User: The target is very short patch repair endonuclease from Pseudomonadota.

Target sequence: MGDRLSPEARSAHMRLITKKNTRPEIRVRKLLHALGYRFRLHRHDLPGSPDIVLPRRRTAIFVHGCFWHQHAGCRLARKPKSRLEYWLPKLERNAMRDQEIDMRLRELGWRSATIWECETRHEESLRGRLLELLS

Starting binder sequence: QEEEEEEEEREREAQRIFNEALMRVIEDRDEGAVEKAEEEAKELMSEKEARLMREAMEELAEDVLQ

Here is the predicted structure of the unmutated complex.
Amino acid sequence: MGDRLSPEARSAHMRLITKKNTRPEIRVRKLLHALGYRFRLHRHDLPGSPDIVLPRRRTAIFVHGCFWHQHAGCRLARKPKSRLEYWLPKLERNAMRDQEIDMRLRELGWRSATIWECETRHEESLRGRLLELLS
Amino acid sequence: QEEEEEEEEREREAQRIFNEALMRVIEDRDEGAVEKAEEEAKELMSEKEARLMREAMEELAEDVLQ
């Protein structure tokens, strides 16, 4: 059974994917679709309001900016050289919130997974990461 | 409690706006993207905070692209 969406529906679907979301999020969603996974967007009823959820797998995927969520060892996560009295508490608070969100999801029977923005820049890397998370 | 959750959501949305701008600068050399992100973020946070985020993103982009 091939693509059953009409041209107009396919166009509207692509606008939803590209208009409201970051480039990293769009890359993840397009690849998930190509791999045949069914997913929902932006579940606000779950802790942390996950970017992407796979309900049948009870998996919540967060597409994290490397700077904001401090991806260890990543060039995109280097801290600012100035205004550290503003930045350090903010970045630490984000890290603590991420840990709390993961714990709350586990308590609800959900698995959380992180895809870092840098991992989305090359399709083969992203593909490998998604297959690893969802296998 | 509800006010804290709304503030966190606005902050996360602002962070997503700046993250997208960072990607456009790095991948497309769209140097106006961070300035536009600052304008959009003013709807979610103070002008001072939006400027601080812009400055951090500009510094990071310069470091990565050097």
């Amino acid at each position: 059974m091939g693509d059953r969406l009409s041209p107009e529906a396919r166009s509207a679907h692509m606008r939803l994917i590209t208009k409201k979301n970051t480039r990293p999020e769009i890359r993840v969603r397009k690849l998930l679709h190509a791999l045949g996974y069914r997913f929902r967007l932006h579940r606000h009823d779950l802790p942390g309001s996950p970017d992407i959820v796979l309900p049948r797998r009870r998996t919540a995927i967060f597409v994290h900016g490397c700077f904001w969520h401090q991806h260890a060892g990543c060039r995109l996560a280097r801290k600012p050289k100035s205004r550290l009295e503003y930045w350090l508490p903010k970045l630490e608070r984000n890290a603590m919130r991420d840990q709390e969100i993961d714990m709350r999801l586990r308590e609800l029977g959900w698995r959380s997974a992180t895809i870092w923005e840098c991992e989305t820049r090359h399709e083969e890397s992203l593909r490998g990461r998604l297959l690893e998370l969802l296998s | 409690q509800e006010e804290e959750e709304e503030e966190e959501e606005r902050e996360r949305e602002a962070q997503r706006i700046f993250n997208e701008a960072l990607m456009r600068v790095i991948e497309d050399r769209d140097e106006g993207a961070v300035e536009k992100a600052e304008e959009e973020a003013k709807e979610l946070m103070s002008e001072k905070e939006a400027r601080l985020m812009r400055e951090a993103m500009e510094e990071l982009a310069e470091d990565v692209l050097q």

All structures and binding effects here are computational predictions, not experimental measurements.

What happens when the binder takes E20D and D63I together?

Model: Binder E20 rests against target T22 and R23 and hydrogen bonds to the R23 backbone, while binder D63 forms a salt bridge with target R78. Predicted affinity is about unchanged, so the starting design remains the current lead. The shorter D20 keeps the hydrogen bond, and I63 still lies against R78 without the charge pairing, which may be dispensable.

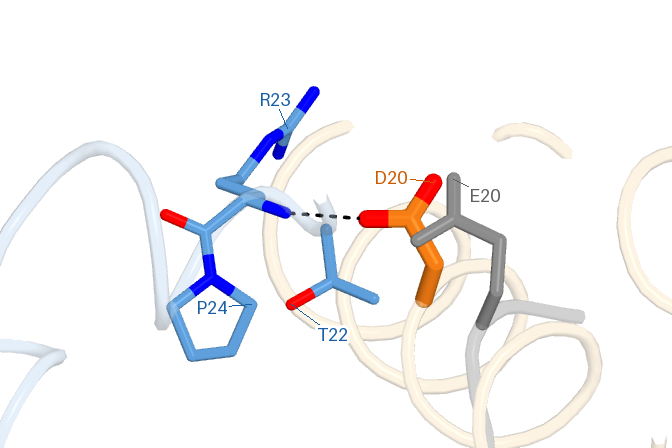
Binder edit E20D is shown with the old side chain gray, the new one orange, and target T22, R23 and P24 blue. Dashes in these pictures mark polar contacts in a single prediction; the description keeps to bonds found in a majority of the models.

User: What about E13Q with Q15E?

Model: Binder E13 has no steady target contact; binder Q15 leans on target W68 and hydrogen bonds to it through its own backbone. The pair is expected to enhance affinity, and this candidate becomes the current lead. Q13 grazes target T18 and K19, while E15 stays against W68 but now hydrogen bonds to target N94. An acid may suit this region near target K90 and R97, though neither edit can be credited alone.

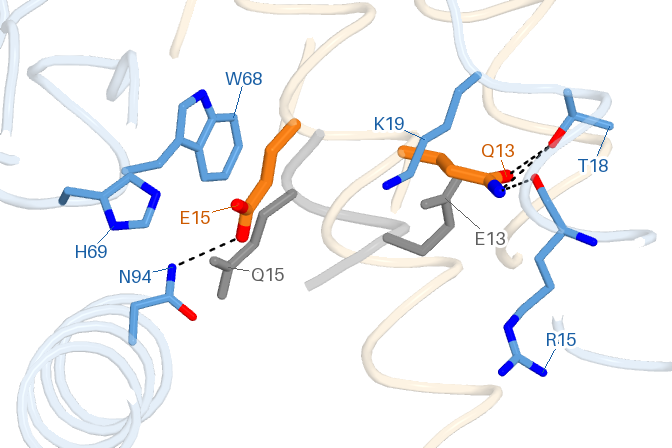
Binder edits Q15E and E13Q appear with target T18, K19, W68, H69 and N94.

User: How does adding E40W fare?

Model: Binder E40, on the second helix, forms a salt bridge with target K20. Predicted affinity increases, so W40 joins the current lead. The tryptophan only brushes target R15. Elsewhere, binder A14 meets target W68, binder E15 hydrogen bonds to target H69 and the G65 backbone, and binder M57 leaves target F67 and W68. The benefit may come indirectly, from how the first helix sits.

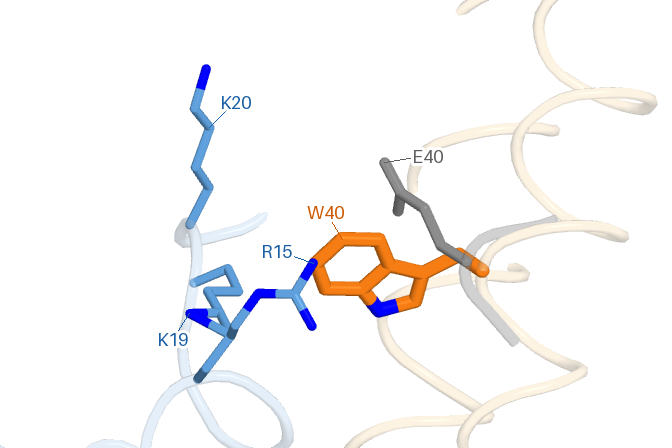
Binder edit E40W is shown with target R15, K19 and K20.

User: What does A56M do?

Model: Binder A56, on the third helix, sits against target W87. This edit is expected to reduce affinity and is dropped. Methionine reaches target F67 and P80 as well, but the binder shifts, losing the contacts its A14 and E15 make with target W68, G65 and H69 after E40W. The larger side chain probably prevents a close fit.

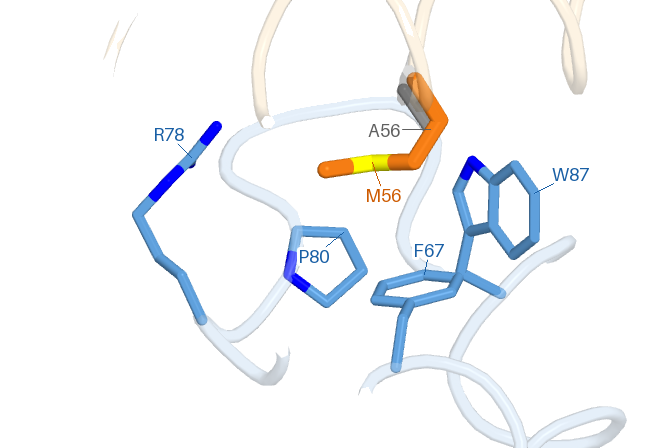
Binder edit A56M appears among target F67, R78, P80 and W87.

User: And if R12Q accompanies A56M?

Model: In the current lead, binder R12 touches target S49, and binder A56 touches target W87. This candidate is less likely to bind, by the model, so neither edit is kept. Q12 only skims target R97, while M56 again reaches target F67 and P80 and the binder shifts. Bulk at position 56 is the likely cause, as it is without R12Q.

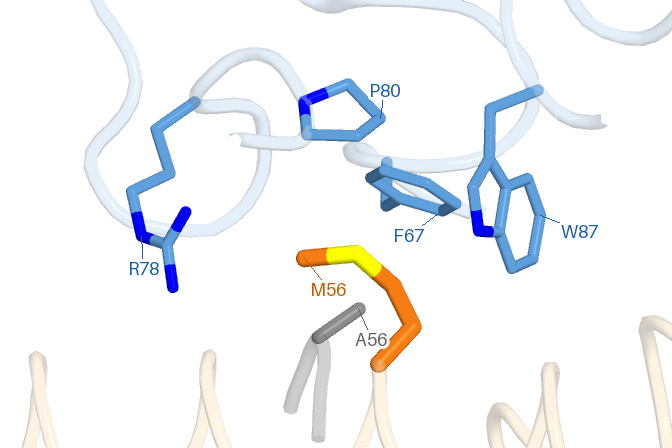
Target F67, R78, P80 and W87 are drawn around binder edit A56M.

User: What is the effect of F18V?

Model: Binder F18, on the first helix, nestles against the aromatic rings of target F67 and W68. The edit is predicted to be harmful, so F18 stays. Valine keeps the W68 contact but loses F67, suggesting that it is too small to cover this hydrophobic patch.

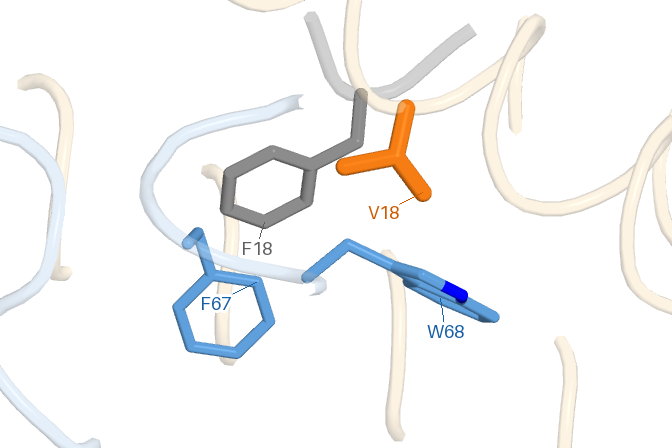
Binder edit F18V is shown beside target F67 and W68.

User: How about V34I?

Model: Binder V34, on the second helix, makes no lasting contact with the target. Predicted affinity holds about level, and the current lead stands. Isoleucine makes no such contact either, so a conservative change away from the interface seems to matter little.

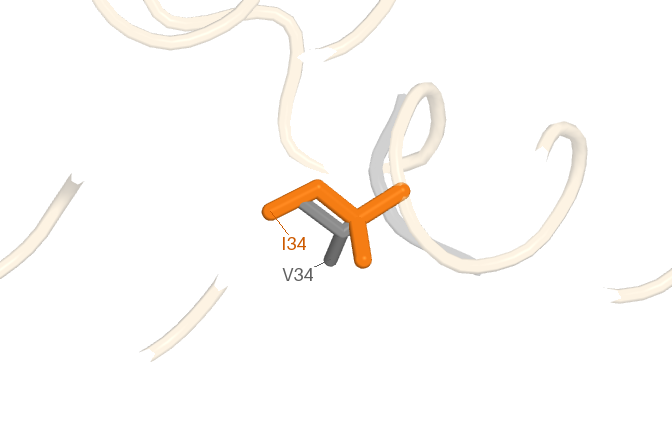
Binder edit V34I is shown with no target residue near enough to draw.

User: What comes of L44E?

Model: Binder L44, on the same helix, also lacks a steady target partner. Predicted affinity decreases, and leucine is retained. E44 finds no partner either, yet the binder shifts and its E15 loses the hydrogen bonds to target G65 and H69. Direct contacts do not explain this; a charge in place of leucine may disturb the binder's own packing.

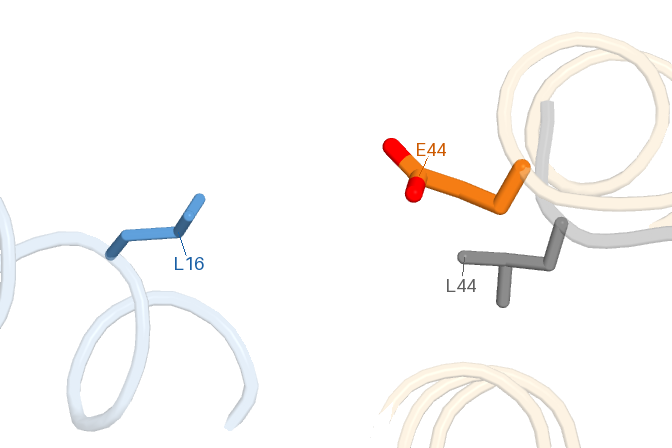
Binder edit L44E appears with target L16.

User: What happens with E8D?

Model: Binder E8, early in the first helix, lightly touches target R97. Shortening it is expected to reduce affinity, so the edit is discarded. D8 gains salt bridges to target R93 and R97, but binder A14 leaves target W68 and binder E15 loses its bonds to target G65 and H69. The new charge pairs may draw the helix into a less favorable position.

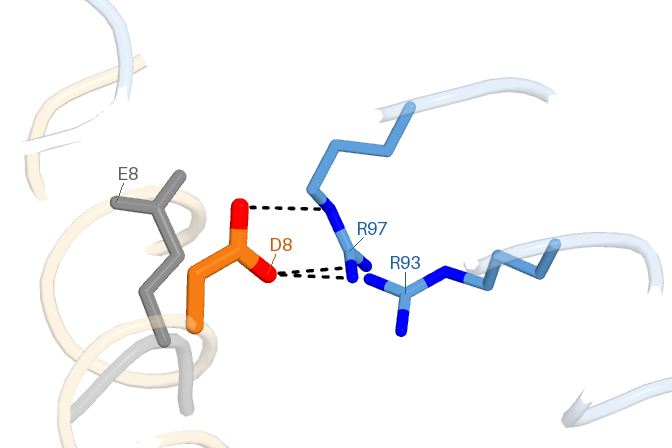
Binder edit E8D is shown with target R93 and R97.

User: How does L22I compare with the current lead?

Model: Binder L22, on the first helix, just reaches target L76 and E117. The edit is predicted to be harmless but brings no gain and is not adopted. I22 has no steady target contact, while binder I26 now meets target L76 and R121, perhaps offsetting a small loss.

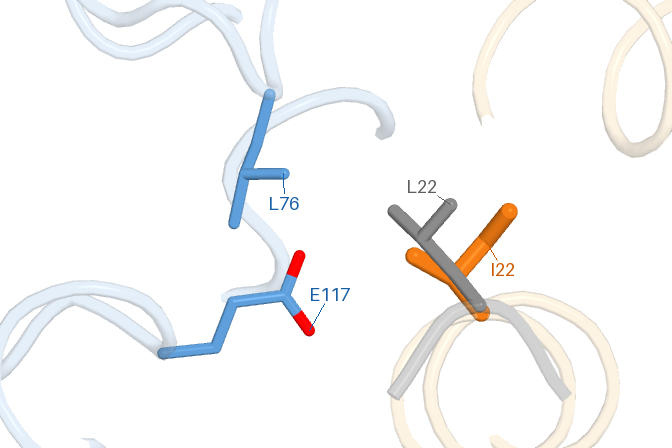
Target L76 and E117 are drawn beside binder edit L22I.

User: What about E7I together with R12Q?

Model: Binder E7 has no regular target contact, and binder R12 rests on target S49. This candidate is about as likely to bind as the current lead, by the model, and does not replace it. I7 stays off the target and Q12 grazes target G48, suggesting that neither position contributes much.

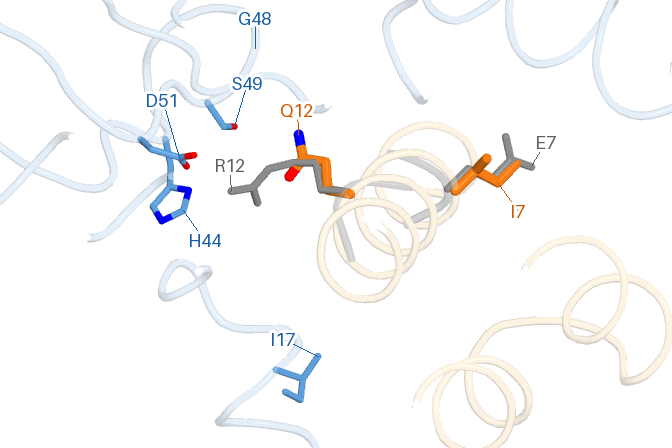
Binder edits R12Q and E7I appear with target I17, H44, G48, S49 and D51.

User: What does reversing a charge with E43K do?

Model: Binder E43, on the second helix, lies against target L16. Predicted affinity hardly moves, so E43 remains. Lysine brushes target M14 instead, which binder W40 now also contacts. Neither residue at position 43 forms a salt bridge with the target, which may be why either charge is tolerated.

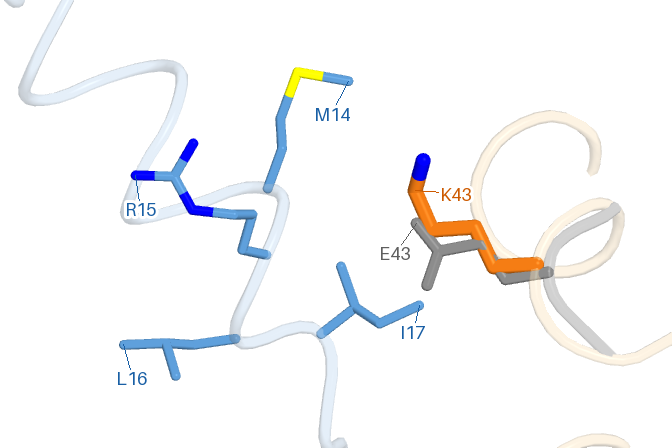
Binder edit E43K is shown with target M14, R15, L16 and I17.

User: And reversing a charge with E15R?

Model: Binder E15 fits against target W68 and H69, hydrogen bonding to H69 and the G65 backbone. Predicted affinity decreases sharply, and E15 is kept. Arginine still contacts W68 but loses those hydrogen bonds and brings positive charge close to target K90 and R97. The binder shifts, and its F18 leaves target F67. Repulsion and added bulk are plausible causes.

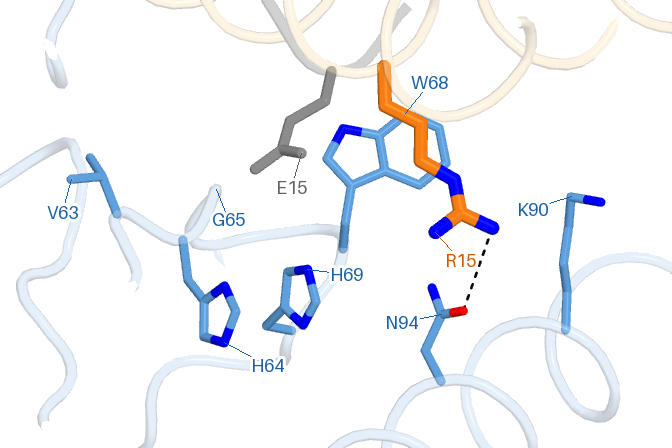
Binder edit E15R appears among target G65, W68, H69, K90 and N94.

User: How does D63E fare?

Model: Binder D63, on the third helix, lies against target R78 in a salt bridge, and its backbone hydrogen bonds to target R75. The edit is expected to leave affinity much the same, so the current lead is unchanged. E63 packs less against R78 but preserves both polar interactions, so the extra length appears easy to accommodate.

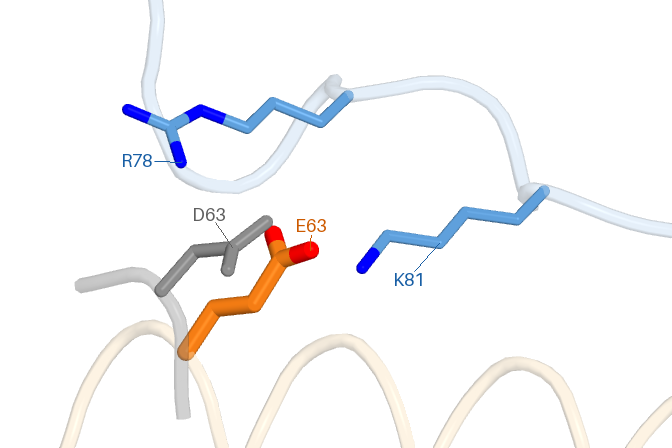
Binder edit D63E is shown beside target R78 and K81.

User: What is the result of E49D?

Model: Binder E49, on the third helix, leans on target Y86. The change is predicted to be neutral and is not carried forward. D49 still reaches Y86, which probably explains why the shorter acid serves about as well.

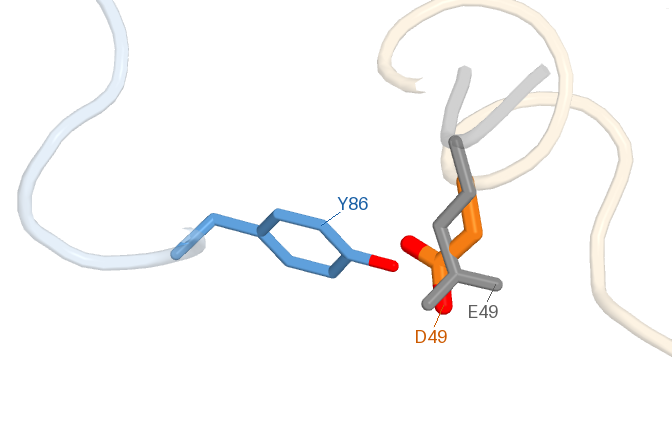
Binder edit E49D appears with target Y86.

User: What about A56Y?

Model: The methyl group of binder A56 contacts target W87. Tyrosine is expected to reduce affinity greatly, so alanine stays. Y56 adds contacts with target F67 and P80 and a hydrogen bond to the target R78 backbone, but binder A14 parts from target W68 and binder E15 loses its bonds to target G65 and H69. As with methionine, bulk here seems to spoil the wider fit despite the local gains.

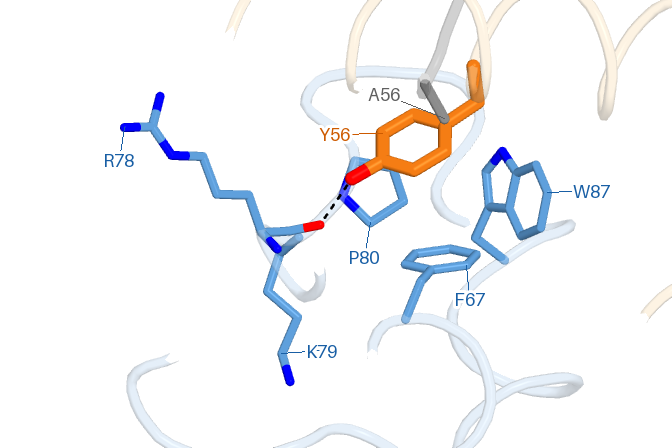
Binder edit A56Y is shown among target F67, R78, K79, P80 and W87.

User: What happens when M23L is paired with D63Y?

Model: Binder M23 touches target P24 and R121, while binder D63 pairs with target R78 and bonds through its backbone to target R75. Predicted affinity is essentially unchanged, and the current lead stands. L23 keeps only P24; Y63 loses the salt bridge but retains the backbone bond and lies along both arginines, which may compensate. Binder E15 also loses its bonds to target G65 and H69 here, so their loss alone cannot explain the earlier setbacks.

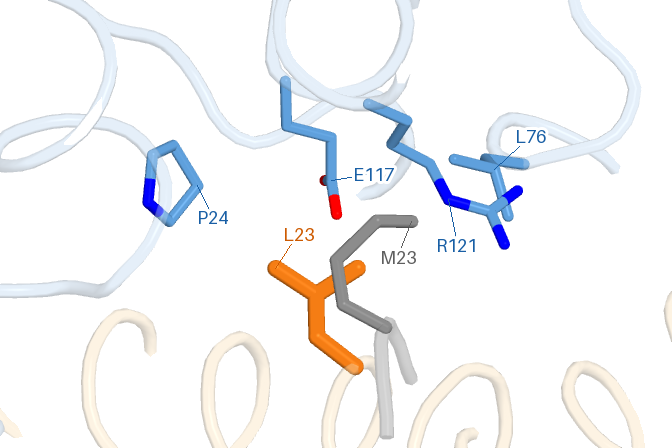
Binder edit M23L appears with target P24, L76, E117 and R121.

User: Which candidate is best overall?

Model: It is the one carrying E13Q, Q15E and E40W. By the model, it is far more likely to bind than the starting design, and its interface is predicted with confidence.

Its sequence: QEEEEEEEERERQAERIFNEALMRVIEDRDEGAVEKAEEWAKELMSEKEARLMREAMEELAEDVLQ

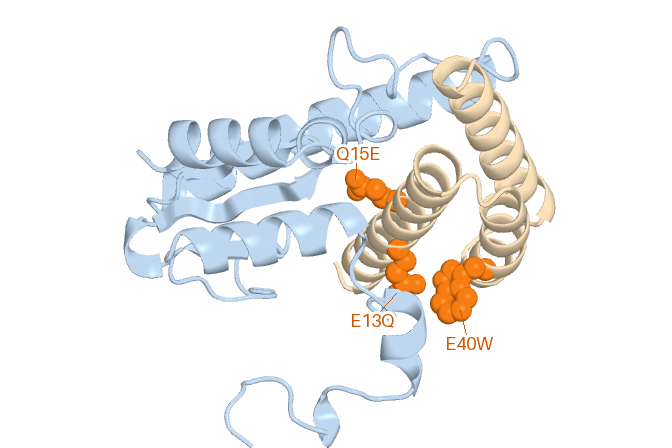
The whole final complex is shown with the target pale blue, the binder pale orange, and the side chains changed by E13Q, Q15E and E40W as orange spheres.

User: What does this target want from a binder?

Model: The predictions favor a binder whose first and third helices cover target F67, W68 and W87 with closely fitting nonpolar side chains. That means a large ring at binder position 18 and a small alanine at 56, supported by A14, M53 and L60. They also favor glutamate at binder position 15, introduced alongside Q13, and tryptophan at 40, whose contribution looks indirect.

Around this center, binder E11, E27 and D28 pair with basic target residues, and binder R16 pairs with target E25 and D51, though no edit tests these positions. Binder position 63 accepts varied side chains, all of which keep its backbone bond to target R75.

The predictions disfavor arginine at binder position 15, bulk at 56, valine at 18, a shorter acid at 8 and glutamate in place of L44. They favor preserving the fit of the whole interface over gaining contacts at a single site.